Biochemist: The target is an integral membrane protein from Rhodobacterales, possibly just one domain of it, and the binder is an 86-residue minibinder.

Target: MRLALTLCLMLTTPAVAQETFSGAEFDARVSGKTLYFERAGRAFGAEQYFPDKRVIWAFEDGQCQRGIWFENANSDICFIYDESPEPICWDFFKQPGGGVSARAKGADPLNDLFAVHEDEAPLACEAPDLGV

Starting binder: SASEIVALAAAIVLNYANNKNPKPSKKDDPLRRAWKKLSPKKKEEVKKLGVKMFKAYDKAGDDEEGQKKLKKKLEKLYAKIEKVAQ

This is the structural model for those sequences.
């Protein structure tokens, strides 16, 4: 008697689709911060976000490039970097505890980026005068 | 020049319109050649204008006729890319 009702409720709960950030939610979440991303448990890069939707991306080797982001009509978060003029669009997922992950549109989920650390520090990008 | 900025911005939007999930390409093409020649300041101007044009393209939404008309306008602007790529 007691176990049948509990088991039925537990067995009937459907899987919930993972919620994505809108552009406004993304802006509020990341503006003024630097997020540090991993892919498959390995450091991948870091991105500094500015209030005016400018970004600085740092590769793992410390080289940086400038970019800008925007939201498209499908609520994708799209980036254009100095390296290439093509927009790269992402789903940004809301993770538990205010966490952030990202999947490039059409990409394998195994290649998801996870924000594993964040601060409000500028990226330490190398400049020509620093000799590295 | 202003016409160079407009042509490059139009090329960005057309690339997105033709492939909503573009992947990085190592192809040597007129767009990439023109892009590589830009100063960081000019790249910023192109990115900002490209976002404005992209938002206009997105506003056409599911209006297939409206998107066709906008695409034709962008193709006219893109036709100037060969001069920029020199």

Where do they meet?

Structural biologist: The binder's helices lie against target strands carrying I68, F70 and I80, and an acidic loop running from D82 to P87. All structures and binding effects here come from calculation, not experiment.

Biochemist: Each mutant is compared with the template, the best design so far. What about W35F + V51Y?

Structural biologist: W35 hydrogen-bonds to the backbone of target D82 and rests against D82, S84 and P85; V51 touches target F70. Predicted binding is weaker, with no reliable placement of the binder. Phenylalanine lacks the indole NH and tyrosine may crowd F70, so either could be responsible.

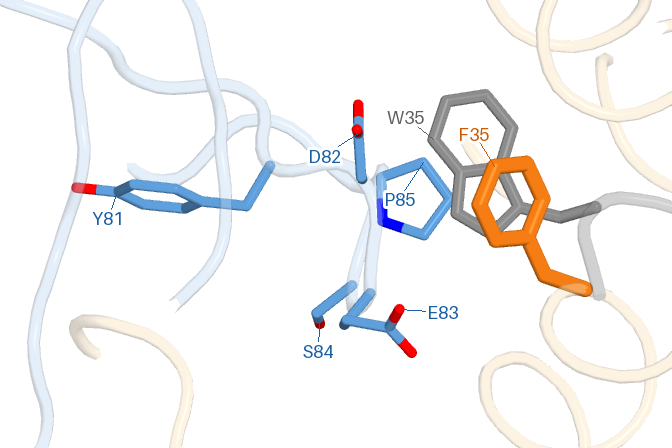
W35F beside target residues Y81 to P85, with the old side chain gray, the new one orange and the target blue. Here and below, any dashes link polar atoms that lie close in one sampled model; the discussion ignores those that don't recur across predictions.

Biochemist: And R32Y + K47R?

Structural biologist: R32 forms a salt bridge with target E86. K47 forms one with target D82 and lies against I68 and I80. The calculation disfavors this mutant and leaves its pose uncertain. Tyrosine gives up the charge, while arginine keeps it in a broader group that may fit poorly.

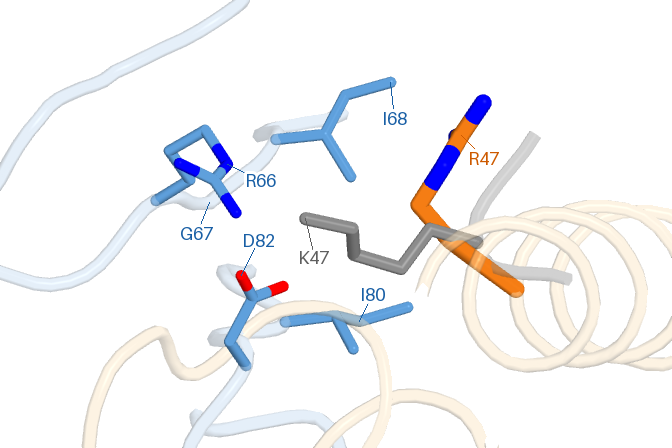
K47R, overlaid on the earlier pose, with target I68, I80 and D82.

Biochemist: What does K20W do?

Structural biologist: K20, in a binder loop, only grazes target N74. Predicted binding is probably weaker. No dependable pose emerges, and so marginal a contact explains little.

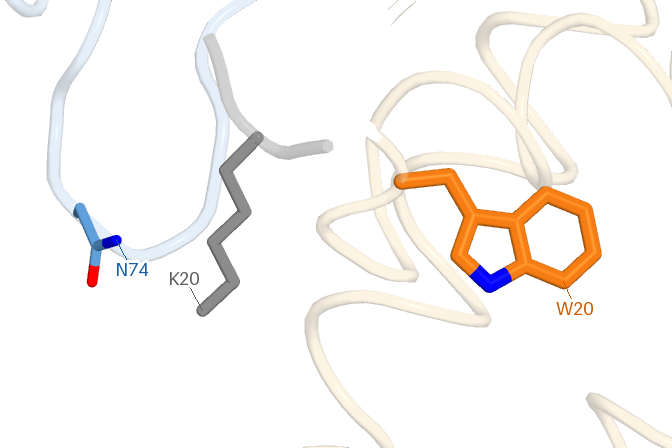
K20W, overlaid on the earlier pose, near target N74.

Biochemist: How about K47I + V51I?

Structural biologist: Both are on binder helix 4, K47 reaching target I68, I80 and D82, and V51 meeting F70. The mutant is predicted to bind more weakly, and its position is unresolved. Isoleucine cannot pair with D82, which may matter, as may the extra bulk at 51.

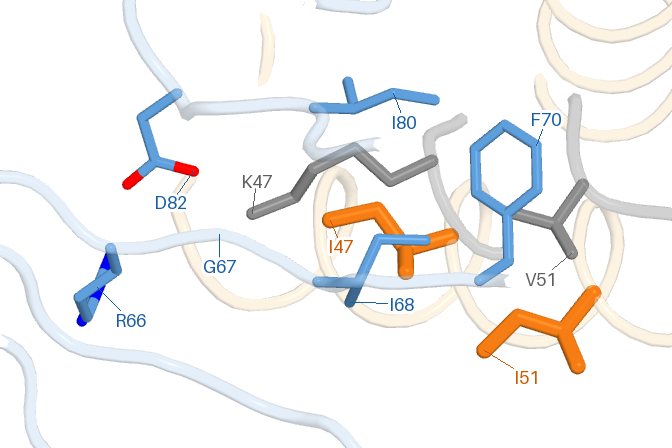
K47I + V51I with target I68, F70, I80 and D82.

Biochemist: What happens with P40D + V51W?

Structural biologist: P40 brushes target R66, and V51 sits against F70. This pair is disfavored by the calculation, which finds no convincing arrangement. Tryptophan may be too large for the space, though replacing the proline could also disturb helix 4.

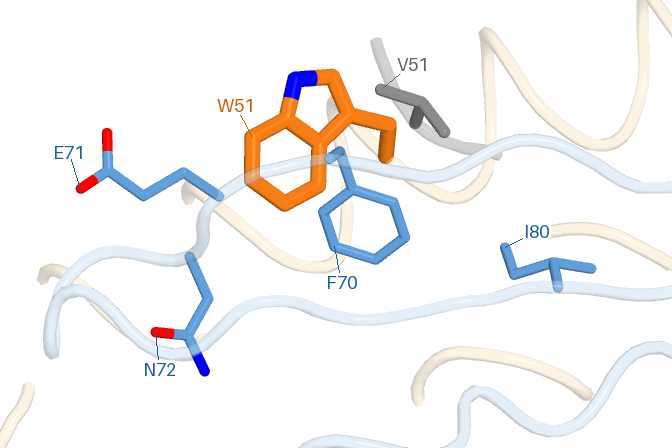
V51W with target F70, E71, N72 and I80.

Biochemist: And E44Q + D58N, which turns acids into amides?

Structural biologist: E44 is just within reach of target R54. D58 contacts target N72 and A73, hydrogen-bonding to the A73 backbone. Predicted binding weakens, leaving no trustworthy contacts to inspect. Asparagine generally accepts hydrogen bonds less well than aspartate, but the charge lost at 44 might count too.

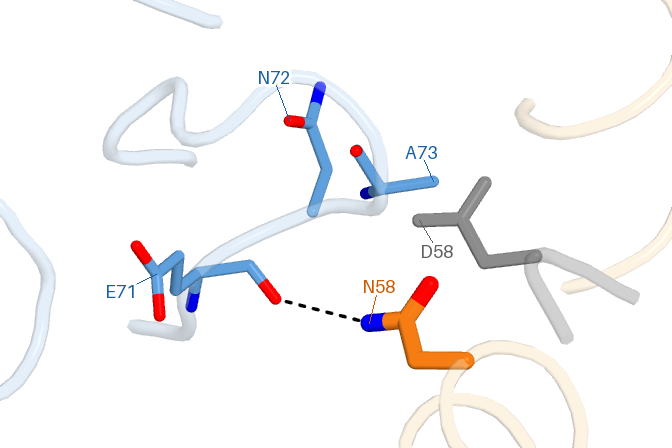
D58N beside target E71, N72 and A73.

Biochemist: What about W35M + D58F?

Structural biologist: Both original residues hydrogen-bond to target backbone, W35 at D82 and D58 at A73. The calculation disfavors the mutant and cannot dock it with confidence. Neither replacement can make the original bond, a plausible cause at either site.

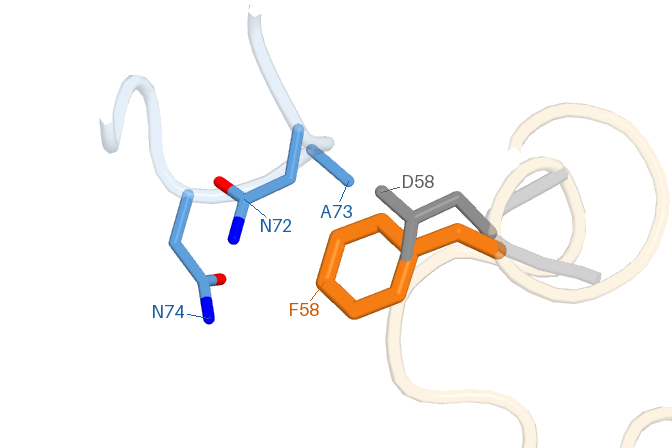
D58F, overlaid on the earlier pose, with target N72, A73 and N74.

Biochemist: And W35A + E44S?

Structural biologist: W35 covers target D82, S84 and P85, while E44 skims R54. The mutant is predicted to bind more weakly, without a settled pose. Losing the whole indole seems the likelier cause, though the mutations aren't separated.

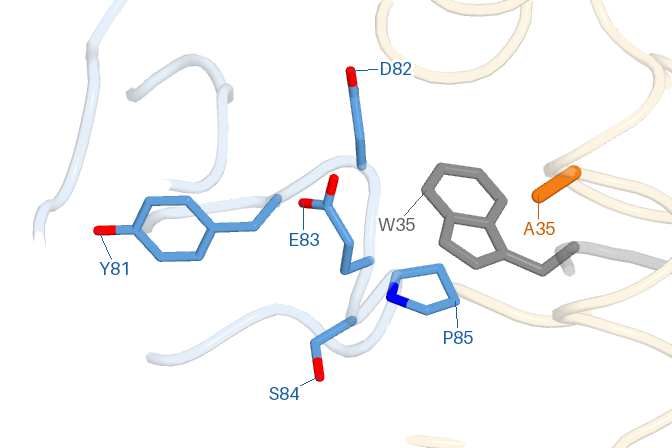
W35A beside target residues Y81 to P85.

Biochemist: Over on helix 1, what does I12K + N15A do?

Structural biologist: I12 nestles against target P85 and P87, and N15 hydrogen-bonds to target E86. Predicted binding is weaker and the geometry uncertain. Lysine may be a poor partner for nonpolar proline rings, and alanine cannot supply the hydrogen bond.

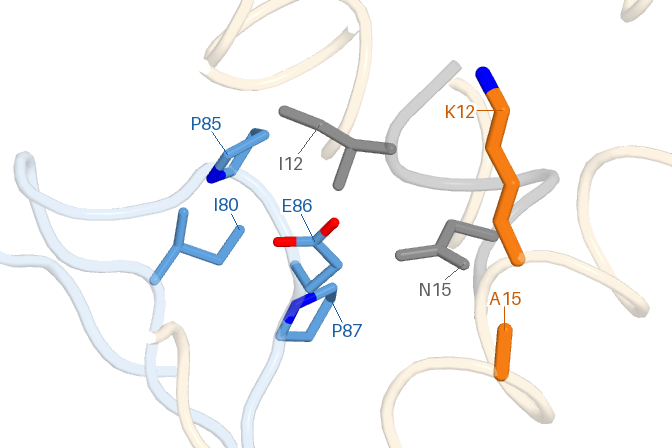
I12K + N15A, overlaid on the earlier pose, with target P85, E86 and P87.

Biochemist: How does R32N + F54N fare?

Structural biologist: R32 pairs with target E86, and F54 leans on target F70 and N72. The calculation disfavors it and offers no clear binding mode. A salt bridge and an aromatic surface go together, and either loss could explain the result.

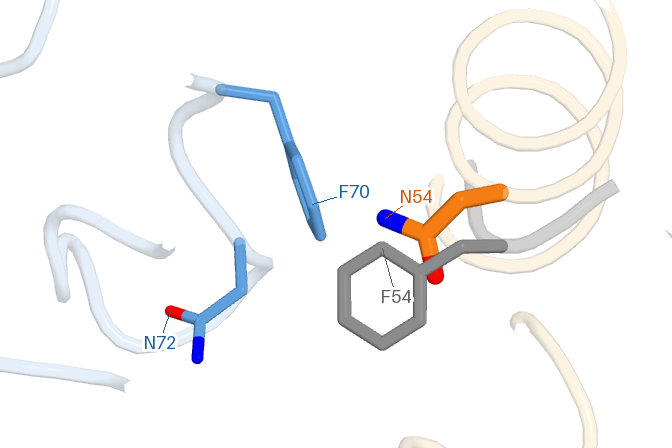
F54N with target F70 and N72.

Biochemist: And V51K by itself?

Structural biologist: The valine lies against the ring of target F70. This mutant is predicted to bind more weakly, again without a firm placement. Here position 51 alone is responsible. I infer that a compact nonpolar group suits this spot, consistent with the larger replacements so far.

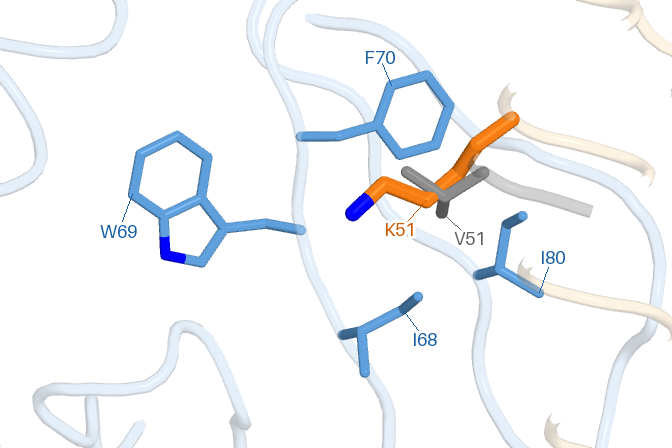
V51K with target I68, W69, F70 and I80.

Biochemist: What about A17L + D28Q?

Structural biologist: A17 is in binder helix 1 and D28 in a loop, and neither steadily touches the target. Predicted binding is far stronger, so this becomes the template. The new residues make no steady target contact either, and binder N21 loses its contact with target K105. The contacts don't explain the gain. Leucine might steady the fold, or glutamine might ease repulsion from the acidic target loop, but neither can be credited alone.

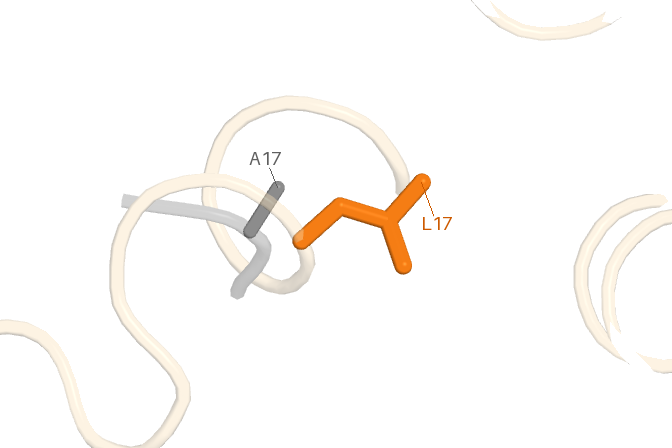
A17L, with no target residue close enough to be drawn.

Biochemist: On that template, what does W35N + V51L do?

Structural biologist: W35 still holds the target's D82 backbone and covers S84 and P85; V51 now touches both I68 and F70. The calculation strongly disfavors the mutant, and its pose is unreliable. Asparagine can donate a hydrogen bond but lacks tryptophan's reach and surface, and even leucine may be too big at 51.

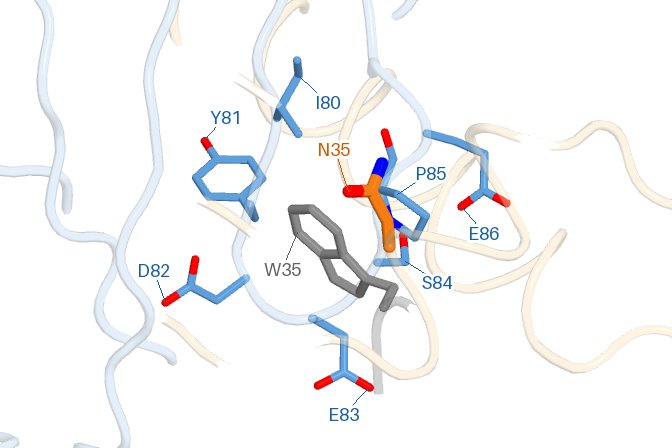
W35N, overlaid on the earlier pose, with target residues I80 to E86.

Biochemist: And K47L alone?

Structural biologist: K47 lays its chain across target I68 and I80 and its charged tip by D82. Predicted binding is far weaker, with no credible docking. Leucine keeps the nonpolar character but drops the charge. Since the mutants with isoleucine and arginine also lose out, albeit with second mutations, the site probably wants both lysine's charge and its slender shape.

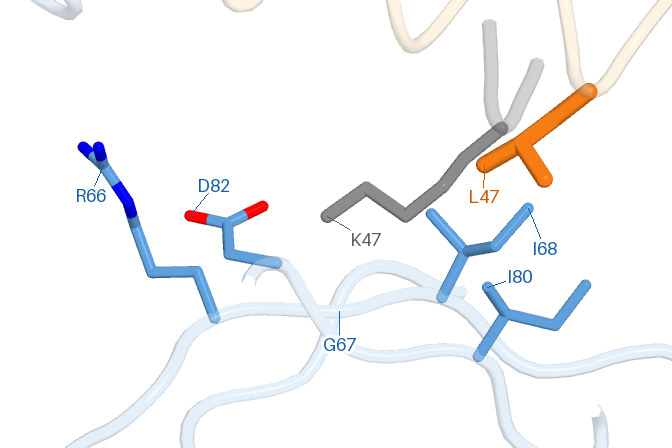
K47L with target I68, I80 and D82.

Biochemist: What happens with P24A + K55E?

Structural biologist: P24, in binder helix 2, and K55, in helix 4, have no lasting target contacts. The mutant is predicted to bind more tightly and becomes the template. A24 still makes none, but E55 forms a salt bridge with target K53. That new charge pair is the likely reason, although alanine could help its helix too.

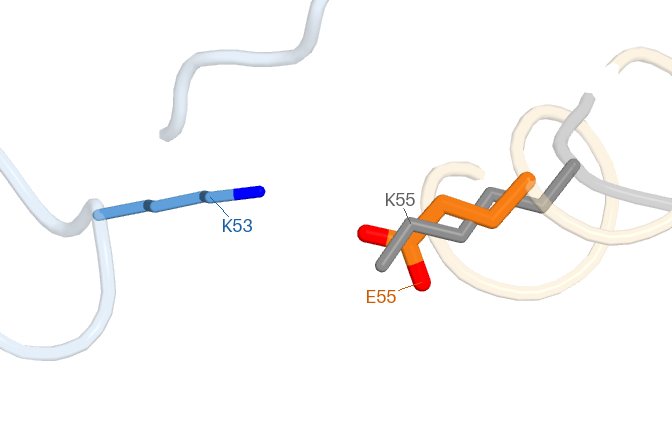
K55E with target K53.

Biochemist: How about L31W + V51M?

Structural biologist: L31 rests on target P85, and V51 on I68 and F70. The mutant is predicted to bind far more weakly, with no well-defined complex. Both replacements are larger, so crowding at either site is plausible.

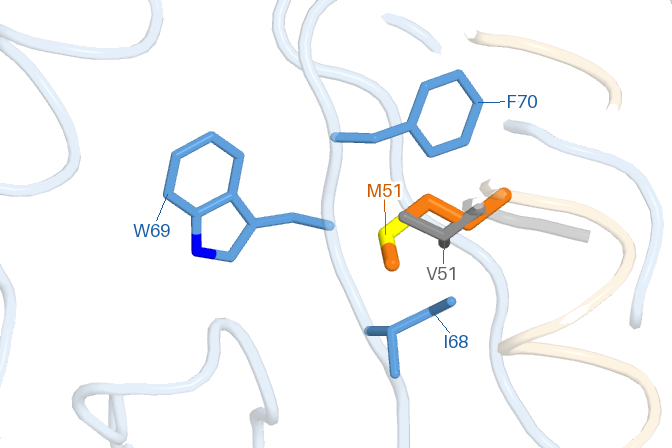
V51M with target I68, W69 and F70.

Biochemist: And V6K?

Structural biologist: V6, early in binder helix 1, has no steady contact with the target. The calculation favors this mutant, making it the template. K6 has no steady contact either, though binder D58 regains its packing against target N72. That hardly explains the gain; lysine may simply suit the helix better than valine.

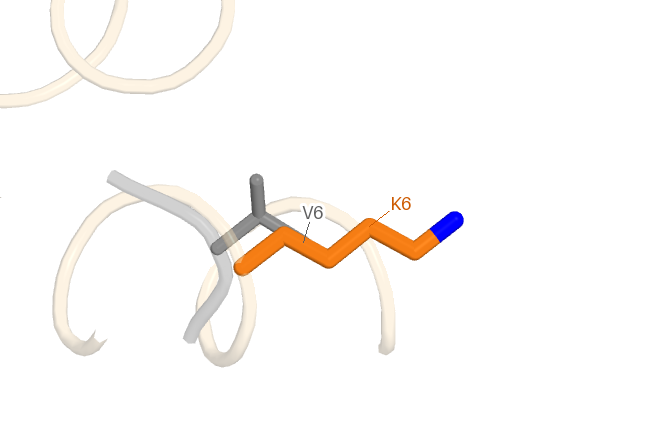
V6K, with no target residue near enough to be drawn.

Biochemist: Which design comes out best overall?

Structural biologist: The one carrying V6K + A17L + P24A + D28Q + K55E. Its predicted binding is far stronger than the starting design's, and its interface is modelled with confidence.

Final binder: SASEIKALAAAIVLNYLNNKNPKASKKQDPLRRAWKKLSPKKKEEVKKLGVKMFEAYDKAGDDEEGQKKLKKKLEKLYAKIEKVAQ

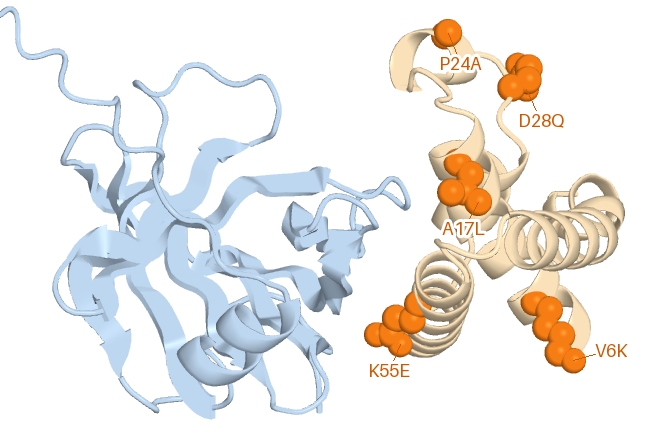
The final complex, with the target pale blue, the binder pale orange and the side chains that differ from the start as orange spheres.

Biochemist: So what does this target want from a binder?

Structural biologist: On the target's strands, the predictions favor a lysine at binder position 47, spanning I68 and I80 to reach D82, and a compact valine at 51 against I68 and F70. These have the clearest support, from single mutations.

The evidence for the other contacts comes from paired mutations. Along the target's acidic loop, the predictions favor nonpolar I12 and L31 against the prolines, W35 for its broad ring and backbone hydrogen bond, and positive R32 opposite E86. Further along the site, they favor aromatic F54 against target F70, D58 bonding to the A73 backbone, and an acid at 55 facing K53. Binder Y16 and K43 also hydrogen-bond to the target, at N72 and the D82 backbone, but are never varied.

Avoid enlarging position 51, removing the charge at 47, or giving up the backbone hydrogen bonds. The predictions favor keeping that central interface intact and making changes around it, in residues with no steady target contact to lose.